Biochemist: The target is a STAS domain-containing protein from Actinomycetes: MGPSLSRGDVPRLCASLAAALDPDEPRPAYCDVVTVTDPDMVTVDALLRLHLTARRRGHRLRFRGAGPDLLSLLSLTGFLSVLALDGADGA

The starting binder is a nanobody: QVQLVETGGGLVQAGGSLRLSCAASGSTSSLKWVGWFRQAPGKEREFVATIFWAAPISYYADSVKGRFTISRDNGKNMVYLQMHSLKPEDTAIYYCAATTGSSSYNPNKYDYWGQGTQVTVSS

The two are predicted to dock like this:
Amino acid sequence: MGPSLSRGDVPRLCASLAAALDPDEPRPAYCDVVTVTDPDMVTVDALLRLHLTARRRGHRLRFRGAGPDLLSLLSLTGFLSVLALDGADGA
Amino acid sequence: QVQLVETGGGLVQAGGSLRLSCAASGSTSSLKWVGWFRQAPGKEREFVATIFWAAPISYYADSVKGRFTISRDNGKNMVYLQMHSLKPEDTAIYYCAATTGSSSYNPNKYDYWGQGTQVTVSS
């Protein structure tokens, strides 16, 4: 996932992920977003769709490495509580 | 059709760090997951970590979570395993493996394998 993401790429990415997740072997997964340094609303939409795609296959994504710009966008849009952020929860 | 070559193994003291690299070549566009397994003497190969080829989505074995990080470089067909806080029980041959199928913790689901690189952690 690059610094920004076009709207046209999101459906292909979600379809590829859905095909690559085994619903019979669910396990918490990590989505590393450290390279997301220029996020926009397409970025936020992409993360939400990846989250839902994994959930439908019985997997959970935990997002790690979110930089300040991405965290600000997630806070502003109200999606911080929707996405599971690794390292932000403590423990 | 896919060749995997590991580098970066060696001897390190407990608490130390190593970075393993896996270079993938050939028909890599069909890959879905690339990851690492390890095998200690007298034991079966065990899952370490795997990463999705199209996006940085990864899974980790509980025994390495928080200490190891898997990553990829899209432009170079490289997958890395950064290992920190190494323990003697991490001593093993580490194998890079790749699959065109669903994610799996079972080594039998992986289609392509490297030759392995030795990691030895002394106390």
């Amino acid at each position: 996932m690059g610094p920004s993401l076009s709207r046209g790429d999101v459906p292909r990415l979600c379809a590829s992920l859905a095909a690559a997740l085994d619903p019979d072997e669910p396990r918490p997964a990590y989505c590393d977003v450290v390279t997301v340094t220029d996020p926009d609303m397409v970025t936020v939409d992409a993360l939400l769709r990846l989250h839902l795609t994994a959930r439908r296959r019985g997997h959970r994504l935990r997002f790690r490495g979110a930089g300040p710009d991405l965290l600000s966008l997630l806070s502003l849009t109200g999606f911080l509580s929707v996405l599971a952020l690794d390292g932000a929860d403590g423990a | 059709q896919v060749q995997l070559v590991e580098t970066g193994g060696g001897l390190v003291q407990a608490g130390g760090s190593l970075r393993l690299s896996c270079a993938a070549s050939g028909s890599t566009s069909s890959l879905k997951w690339v990851g690492w397994f390890r095998q200690a003497p007298g034991k079966e190969r065990e899952f370490v970590a795997t990463i999705f080829w199209a996006a940085p989505i990864s899974y980790y074995a509980d025994s390495v979570k928080g200490r190891f990080t898997i990553s990829r470089d899209n432009g170079k067909n490289m997958v890395y395993l950064q290992m920190h806080s190494l323990k003697p029980e991490d001593t093993a041959i580490y194998y890079c493996a790749a699959t065109t199928g669903s994610s799996s913790y079972n080594p039998n689901k992986y289609d392509y394998w490297g030759q392995g690189t030795q990691v030895t952690v002394s106390s």

Structural biologist: Every binding outcome here is computed from predicted structures, and neither the outcomes nor the structures are measured.

Biochemist: The first mutant carries W33A and S104A, numbering sequentially along each chain. The binder's Trp33, in CDR1, rests on target Ala20 and Leu21 and hydrogen-bonds to the Ala20 backbone. Its Ser104, in CDR3, hydrogen-bonds to target Glu25. Do these swaps strengthen predicted binding?

Structural biologist: No, predicted binding gets much weaker, and no reliable pose emerges. Losing the broad indole against the target's helix is a plausible cause, but the two swaps can't be separated.

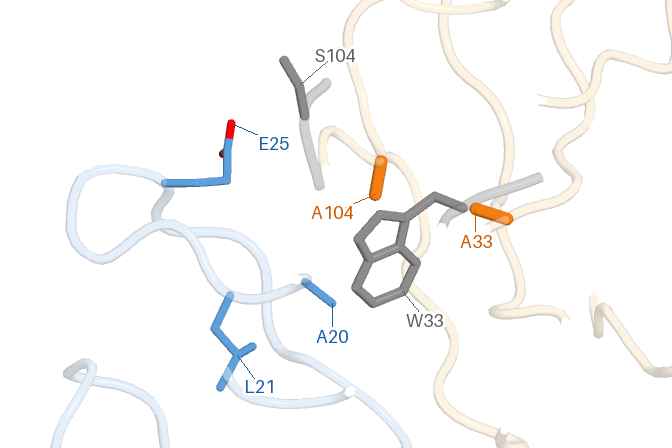
W33A and S104A beside target Ala20, Leu21 and Glu25, with old side chains gray, new ones orange and target residues blue. Each close-up shows one of several predicted models, with close polar atoms joined by dashes; the description keeps to bonds found in a majority of the models.

Biochemist: In CDR2, Pro56 touches target Met1 and Asp32 and shares a backbone hydrogen bond with Asp32. Binder Tyr59 contacts target Leu21, Arg27, Pro28, Ala29 and His59, hydrogen-bonding to that histidine. Is P56K with Y59A expected to enhance or reduce affinity?

Structural biologist: It is expected to reduce it sharply. The nanobody's placement becomes uncertain, perhaps because it gives up a rigid proline and a large contact surface at once.

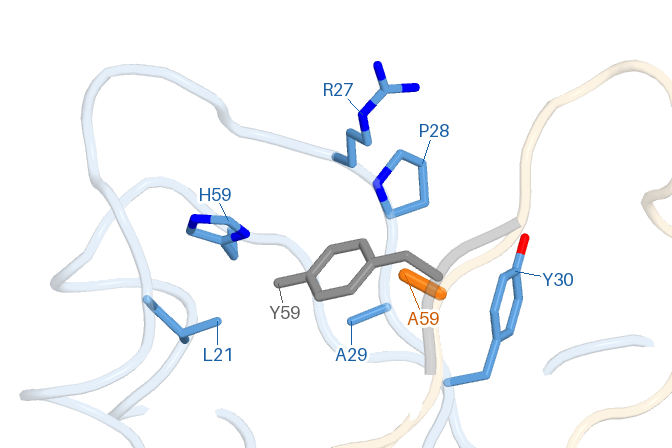
Y59A near target Leu21, Arg27, Pro28, Ala29 and His59.

Biochemist: Binder Ile57, also in CDR2, sits against target Leu17, Cys31 and Leu61. Should a mutant combining I57L with Y59E, at that same tyrosine, bind worse than the current lead?

Structural biologist: Yes, it is predicted to bind worse. Leu57 keeps the same partners, while Glu59 forms a salt bridge with target Arg27 and touches Ala29. CDR3 gains hydrogen bonds from Ser102 and Ser103 but loses the one from Tyr105. The new polar contacts apparently don't cover the cost of the paired swaps.

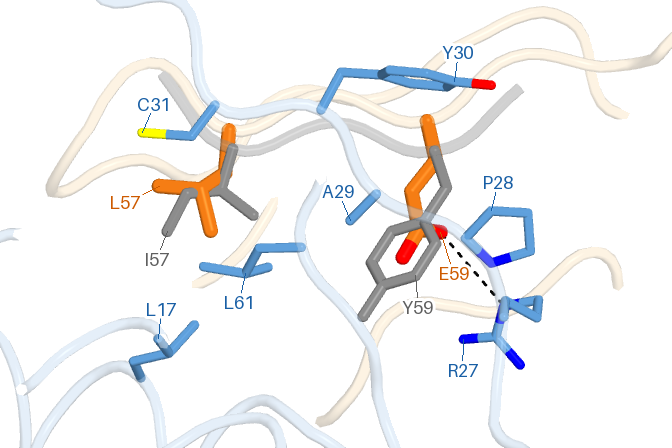
I57L and Y59E with target Leu17, Arg27, Ala29, Cys31 and Leu61.

Biochemist: The binder's Tyr105 lies against target Arg27 and hydrogen-bonds to it. Does Y105H make the modelled binder less effective?

Structural biologist: No, it is predicted to be about equally effective. Histidine, another polar aromatic, preserves both interactions, which may explain the tie. The starting design remains the current lead.

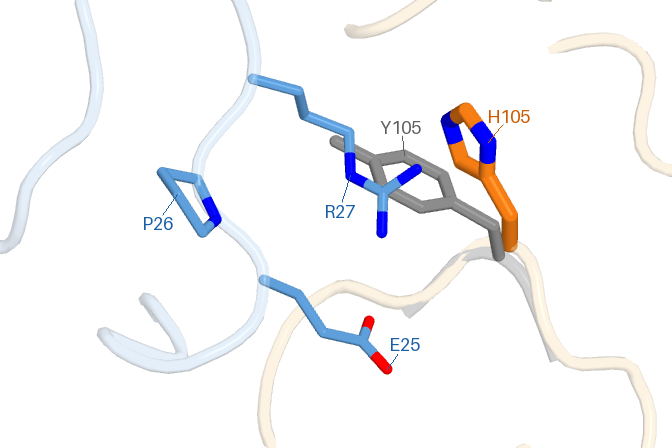
Y105H beside target Glu25, Pro26 and Arg27.

Biochemist: Returning to binder Ile57, against target Leu17, Cys31 and Leu61, does I57K strengthen predicted binding?

Structural biologist: No, computed binding is far weaker, with no dependable pose. Those neighbours are hydrophobic, so burying a charged lysine among them is probably costly.

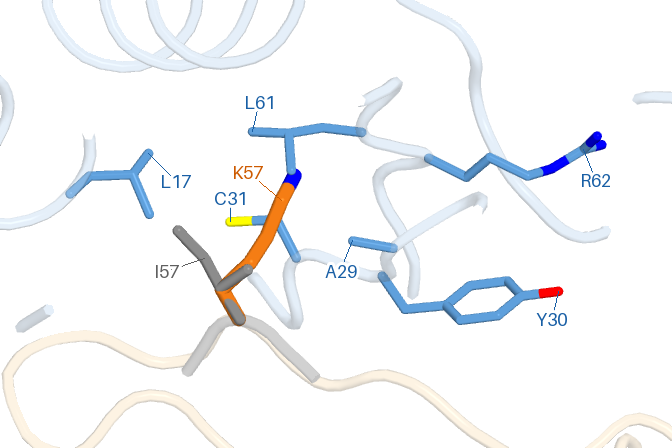
I57K laid onto the earlier design's pose, with target Leu17, Cys31 and Leu61.

Biochemist: Is I57L alone, facing that same patch, expected to enhance or reduce affinity?

Structural biologist: It is expected to reduce it greatly, and the complex is poorly defined. Leucine is about as hydrophobic as isoleucine, so shape or beta-branching may matter. The loss is smaller when Y59E accompanies it, suggesting that leucine's cost depends on its surroundings.

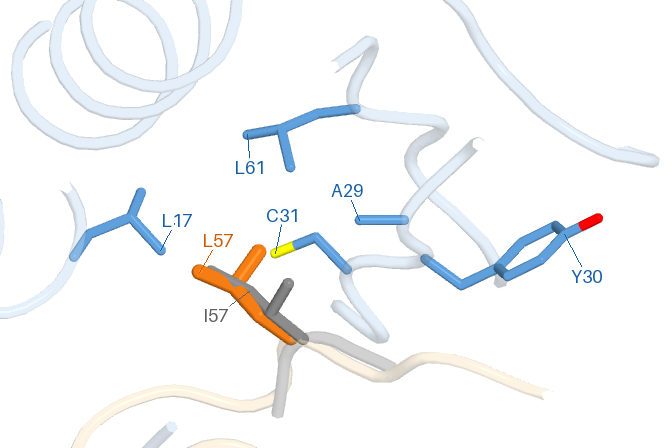
I57L near target Leu17, Cys31 and Leu61.

Biochemist: S104R replaces the binder serine that hydrogen-bonds to target Glu25. Should this mutant bind worse than the current lead?

Structural biologist: Yes, far worse in the prediction. Arginine could in principle pair with Glu25, but there is no trustworthy pose to support that. Its bulk, or repulsion from target Arg27, may be the problem.

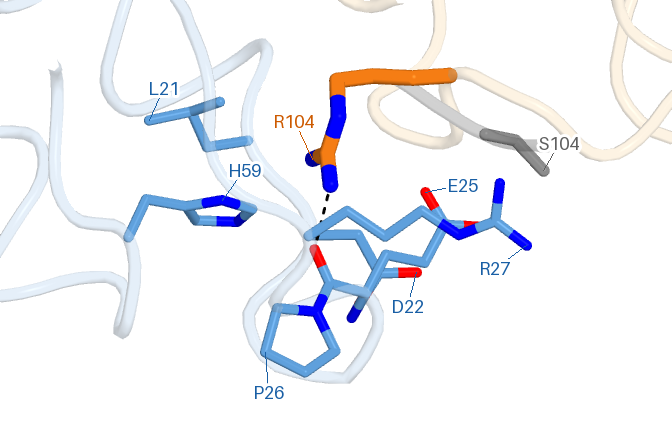
S104R with target Asp22, Glu25 and Arg27.

Biochemist: Phe52 in CDR2 covers Ser16, Leu17 and Ala20 on the target's helix. Does F52D, together with Y59K at the tyrosine beside target Arg27, make the modelled binder less effective?

Structural biologist: Yes, it is predicted to be much less effective, without a settled binding mode. Aspartate probably suits that largely nonpolar surface poorly, and lysine may repel Arg27. Either could be responsible.

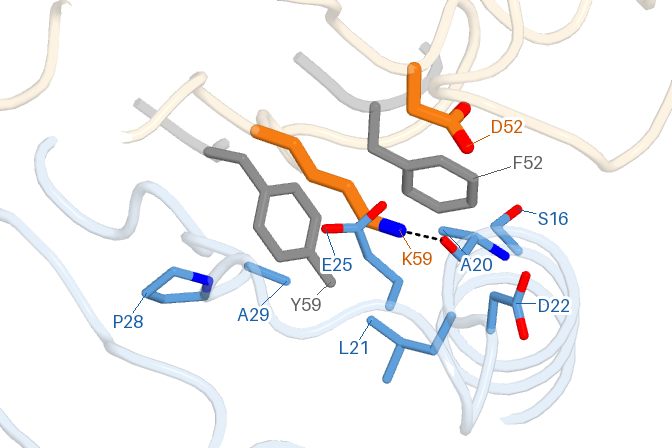
F52D and Y59K near target Ser16, Ala20, Leu21, Pro28 and Ala29.

Biochemist: W33M changes only the binder tryptophan on target Ala20 and Leu21. Does it strengthen predicted binding?

Structural biologist: No, predicted binding gets weaker, and the pose is uncertain. Methionine is hydrophobic but has neither the flat ring nor its hydrogen-bond donor, so hydrophobicity alone seems insufficient here.

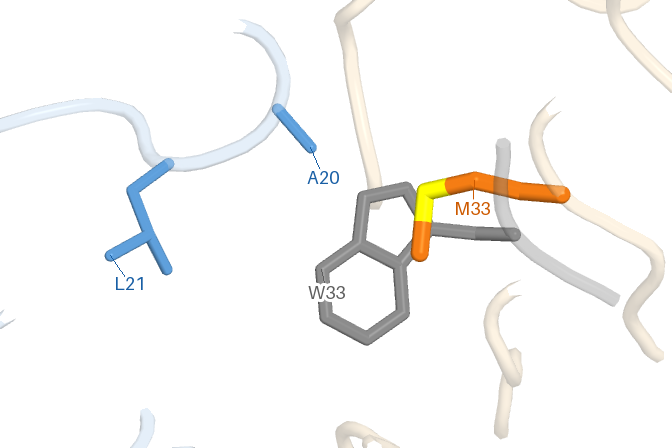
W33M beside target Ala20 and Leu21.

Biochemist: Lys32 in CDR1 touches target Ala20, and binder Ser104 has its hydrogen bond to target Glu25. Is K32N with S104V expected to enhance or reduce affinity?

Structural biologist: It is expected to enhance it, and this mutant becomes the current lead. Asn32 still touches Ala20, while Val104 has no consistent partner. Binder Ser102 now reaches target Ala20 and binder Tyr105 reaches target Glu25, though hydrogen bonds from the binder's Ser103 and Tyr105 disappear. These contacts don't clearly explain the gain or assign it to either swap, but Ser104's hydrogen bond looks dispensable.

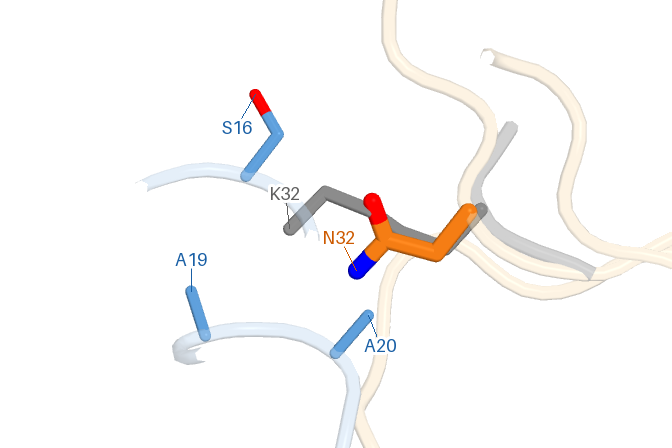
K32N near target Ser16, Ala19 and Ala20.

Biochemist: On that lead, F52L replaces the ring on the target's helix, and P56S the proline by target Met1 and Asp32. Should this mutant bind worse?

Structural biologist: Yes, it is computed to bind far worse, with no convincing placement. Leucine may cover the helix less well, and serine may loosen CDR2, though their effects aren't isolated.

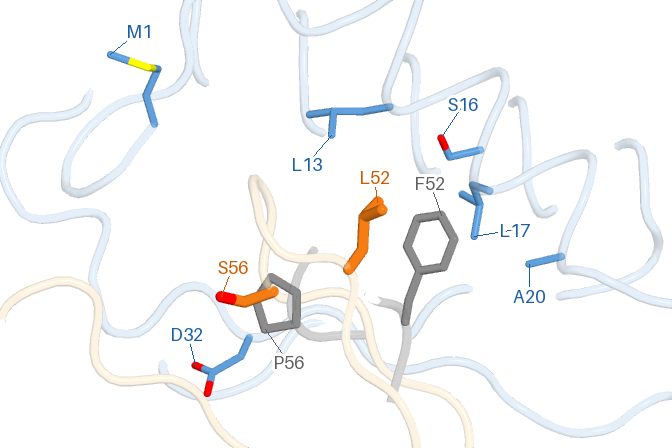
F52L and P56S with target Met1, Ser16, Leu17, Ala20 and Asp32.

Biochemist: Binder Tyr105 now rests against target Glu25 and Arg27. Does Y105A make the modelled binder less effective?

Structural biologist: No, it is predicted to be more effective, so Y105A joins the current lead. Alanine only grazes those two residues, so added contact isn't the explanation. Removing the ring might let CDR3 settle more comfortably.

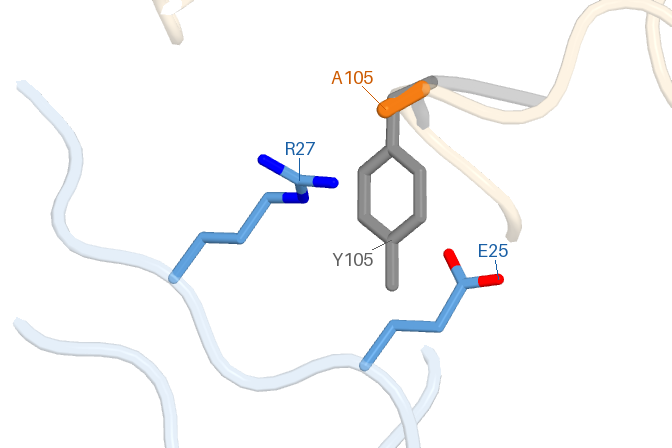
Y105A beside target Glu25 and Arg27.

Biochemist: Ser58 in CDR2 shares a backbone hydrogen bond with target Tyr30, and binder Tyr59 still contacts target Leu21, Arg27, Pro28, Ala29 and His59. Do S58L and Y59I strengthen predicted binding?

Structural biologist: Yes, predicted binding strengthens, and both swaps are carried forward. Leu58 keeps the backbone bond, while Ile59 touches only Arg27 and Ala29. Framework Lys65 now contacts and hydrogen-bonds to target Tyr30, and binder Val104 meets target Arg27. The pair may seat CDR2 better along the target's strand, bringing other residues into reach.

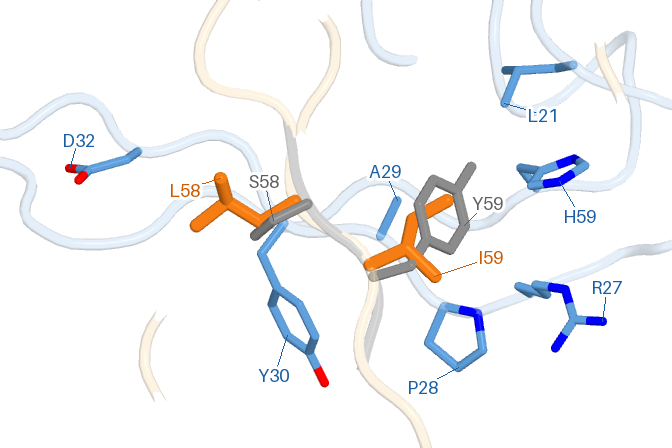
S58L and Y59I with target Leu21, Arg27, Ala29, Tyr30 and His59.

Biochemist: Binder Asn32 touches target Ala20, and binder Phe52 covers target Ser16, Leu17 and Ala20. Is N32Y with F52S expected to enhance or reduce affinity?

Structural biologist: A large reduction is expected, and the nanobody shifts. Tyr32 only brushes target Arg12 and Ser16, and Ser52 holds no lasting contact. Binder Trp33 trades its hydrogen bond to target Ala20 for one to Ser16 and leaves Leu21, while binder Ile57 loses target Leu61. Removing one ring and adding another nearby probably upsets the fit on the helix.

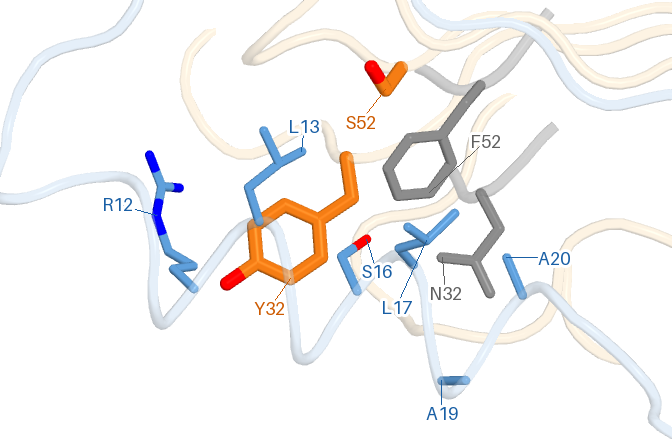
N32Y and F52S near target Arg12, Ser16, Leu17 and Ala20.

Biochemist: The binder's Pro56 and Leu58 make backbone hydrogen bonds with target Asp32 and Tyr30, respectively. Should the mutant with P56V and L58I bind worse than the current lead?

Structural biologist: Yes, predicted binding is much worse, and no clear pose is found. Both replacements could in principle keep those bonds, so I suspect a change in loop shape, from losing proline or adding beta-branched side chains.

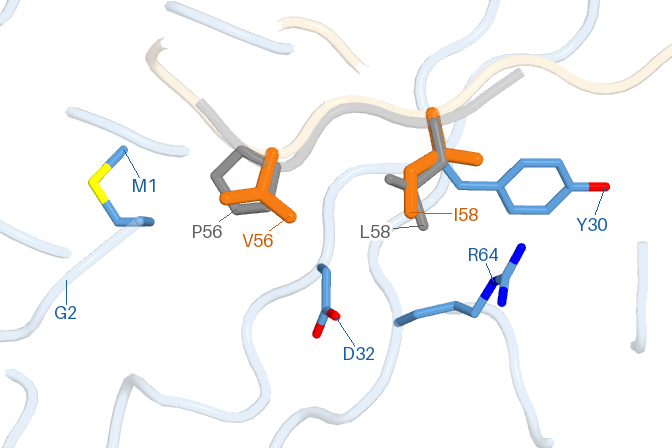
P56V and L58I with target Met1, Tyr30 and Asp32.

Biochemist: Binder Ile57 still meets target Leu17, Cys31 and Leu61, and in this lead Ser103 of CDR3 hydrogen-bonds to target Glu25. Do I57V and S103A make the modelled binder less effective?

Structural biologist: Yes, it is predicted to be less effective. The shorter Val57 keeps Cys31 and Leu61 but misses Leu17, Ala103 has no stable partner, and binder Val104 leaves target Arg27. Looser packing and the missing hydroxyl could both contribute.

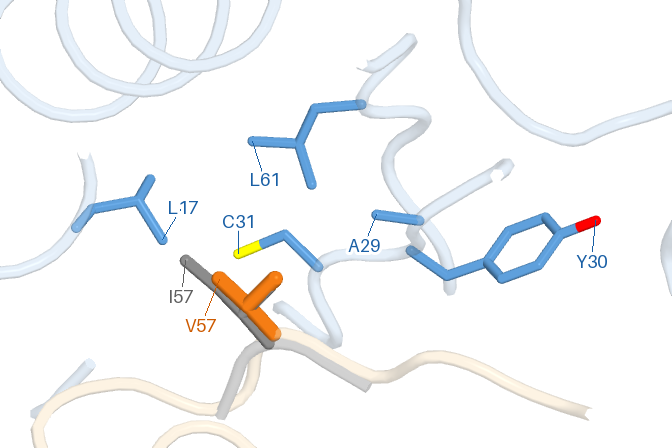
I57V beside target Leu17, Cys31 and Leu61.

Biochemist: S103Y alone replaces that serine bonded to target Glu25. Does it strengthen predicted binding?

Structural biologist: No, computed binding gets weaker. Tyr103 leans on target Asp22 instead of bonding to Glu25, and binder Val104 again loses target Arg27. A small hydrogen-bond donor may help position this stretch of CDR3.

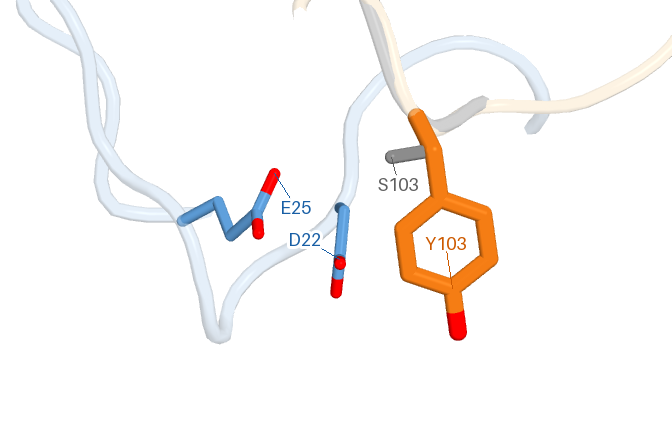
S103Y with target Asp22 and Glu25.

Biochemist: P56G and L58T change the binder residues paired with the backbone of target Asp32 and Tyr30. Are they expected to enhance or reduce affinity?

Structural biologist: They are expected to reduce it substantially. Gly56 loses the Asp32 bond and only skims target Pro3, Tyr30, Cys31 and Asp32. Thr58 keeps its backbone bond and adds a side-chain bond to the Tyr30 backbone, while binder Val104 leaves target Arg27. Glycine's flexibility may outweigh the extra bond, although losing leucine could also matter.

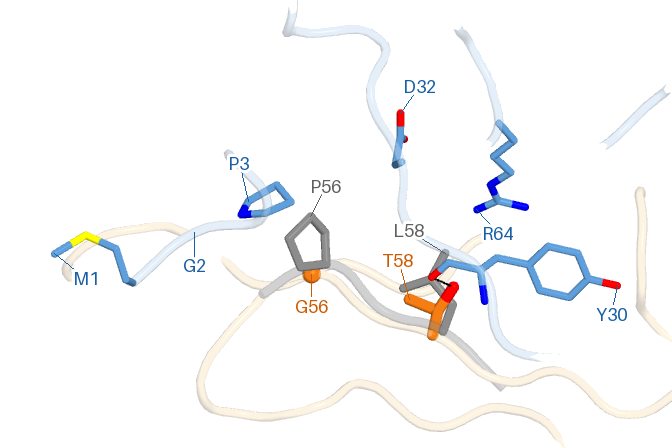
P56G and L58T near target Met1, Pro3, Tyr30 and Asp32.

Biochemist: Which design comes out best overall?

Structural biologist: The one carrying K32N, S58L, Y59I, S104V and Y105A. It is predicted to bind far better than the start, with a confidently modelled interface: QVQLVETGGGLVQAGGSLRLSCAASGSTSSLNWVGWFRQAPGKEREFVATIFWAAPILIYADSVKGRFTISRDNGKNMVYLQMHSLKPEDTAIYYCAATTGSSVANPNKYDYWGQGTQVTVSS

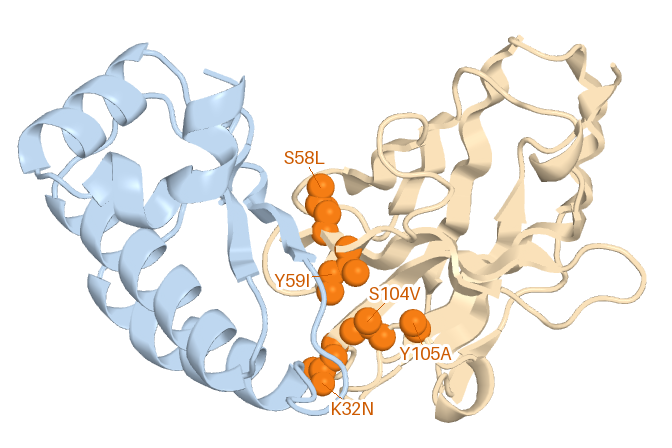
The whole final complex, with the target pale blue, the binder pale orange and side chains that differ from the start as orange spheres.

Biochemist: What does this target want from a binder?

Structural biologist: On the target's helix, the predictions favor aromatic cover: binder Trp33 over target Ala20 and Leu21, bonded to the Ala20 backbone, and binder Phe52 over target Ser16, Leu17 and Ala20. Along the target's strand, they favor backbone pairing from a rigid Pro56 and from Leu58 in CDR2, with binder Ile57 fitting against target Leu17, Cys31 and Leu61. The case for Phe52 and Pro56 rests on paired swaps only.

Around that core, they favor a small Ser103 in CDR3 bonded to target Glu25, compact hydrophobic side chains at binder positions 59 and 104 against target Arg27, and framework Tyr60 and Lys65 on target Tyr30. Alanine does better than tyrosine at binder position 105, while K32N with S104V and S58L with Y59I are supported only as pairs.

They argue against stripping the binder's rings at 33 and 52, replacing its proline at 56, putting lysine or even leucine at 57, and adding bulk such as tyrosine at 103 or arginine at 104. A new hydrogen bond or salt bridge does not by itself mean better predicted binding.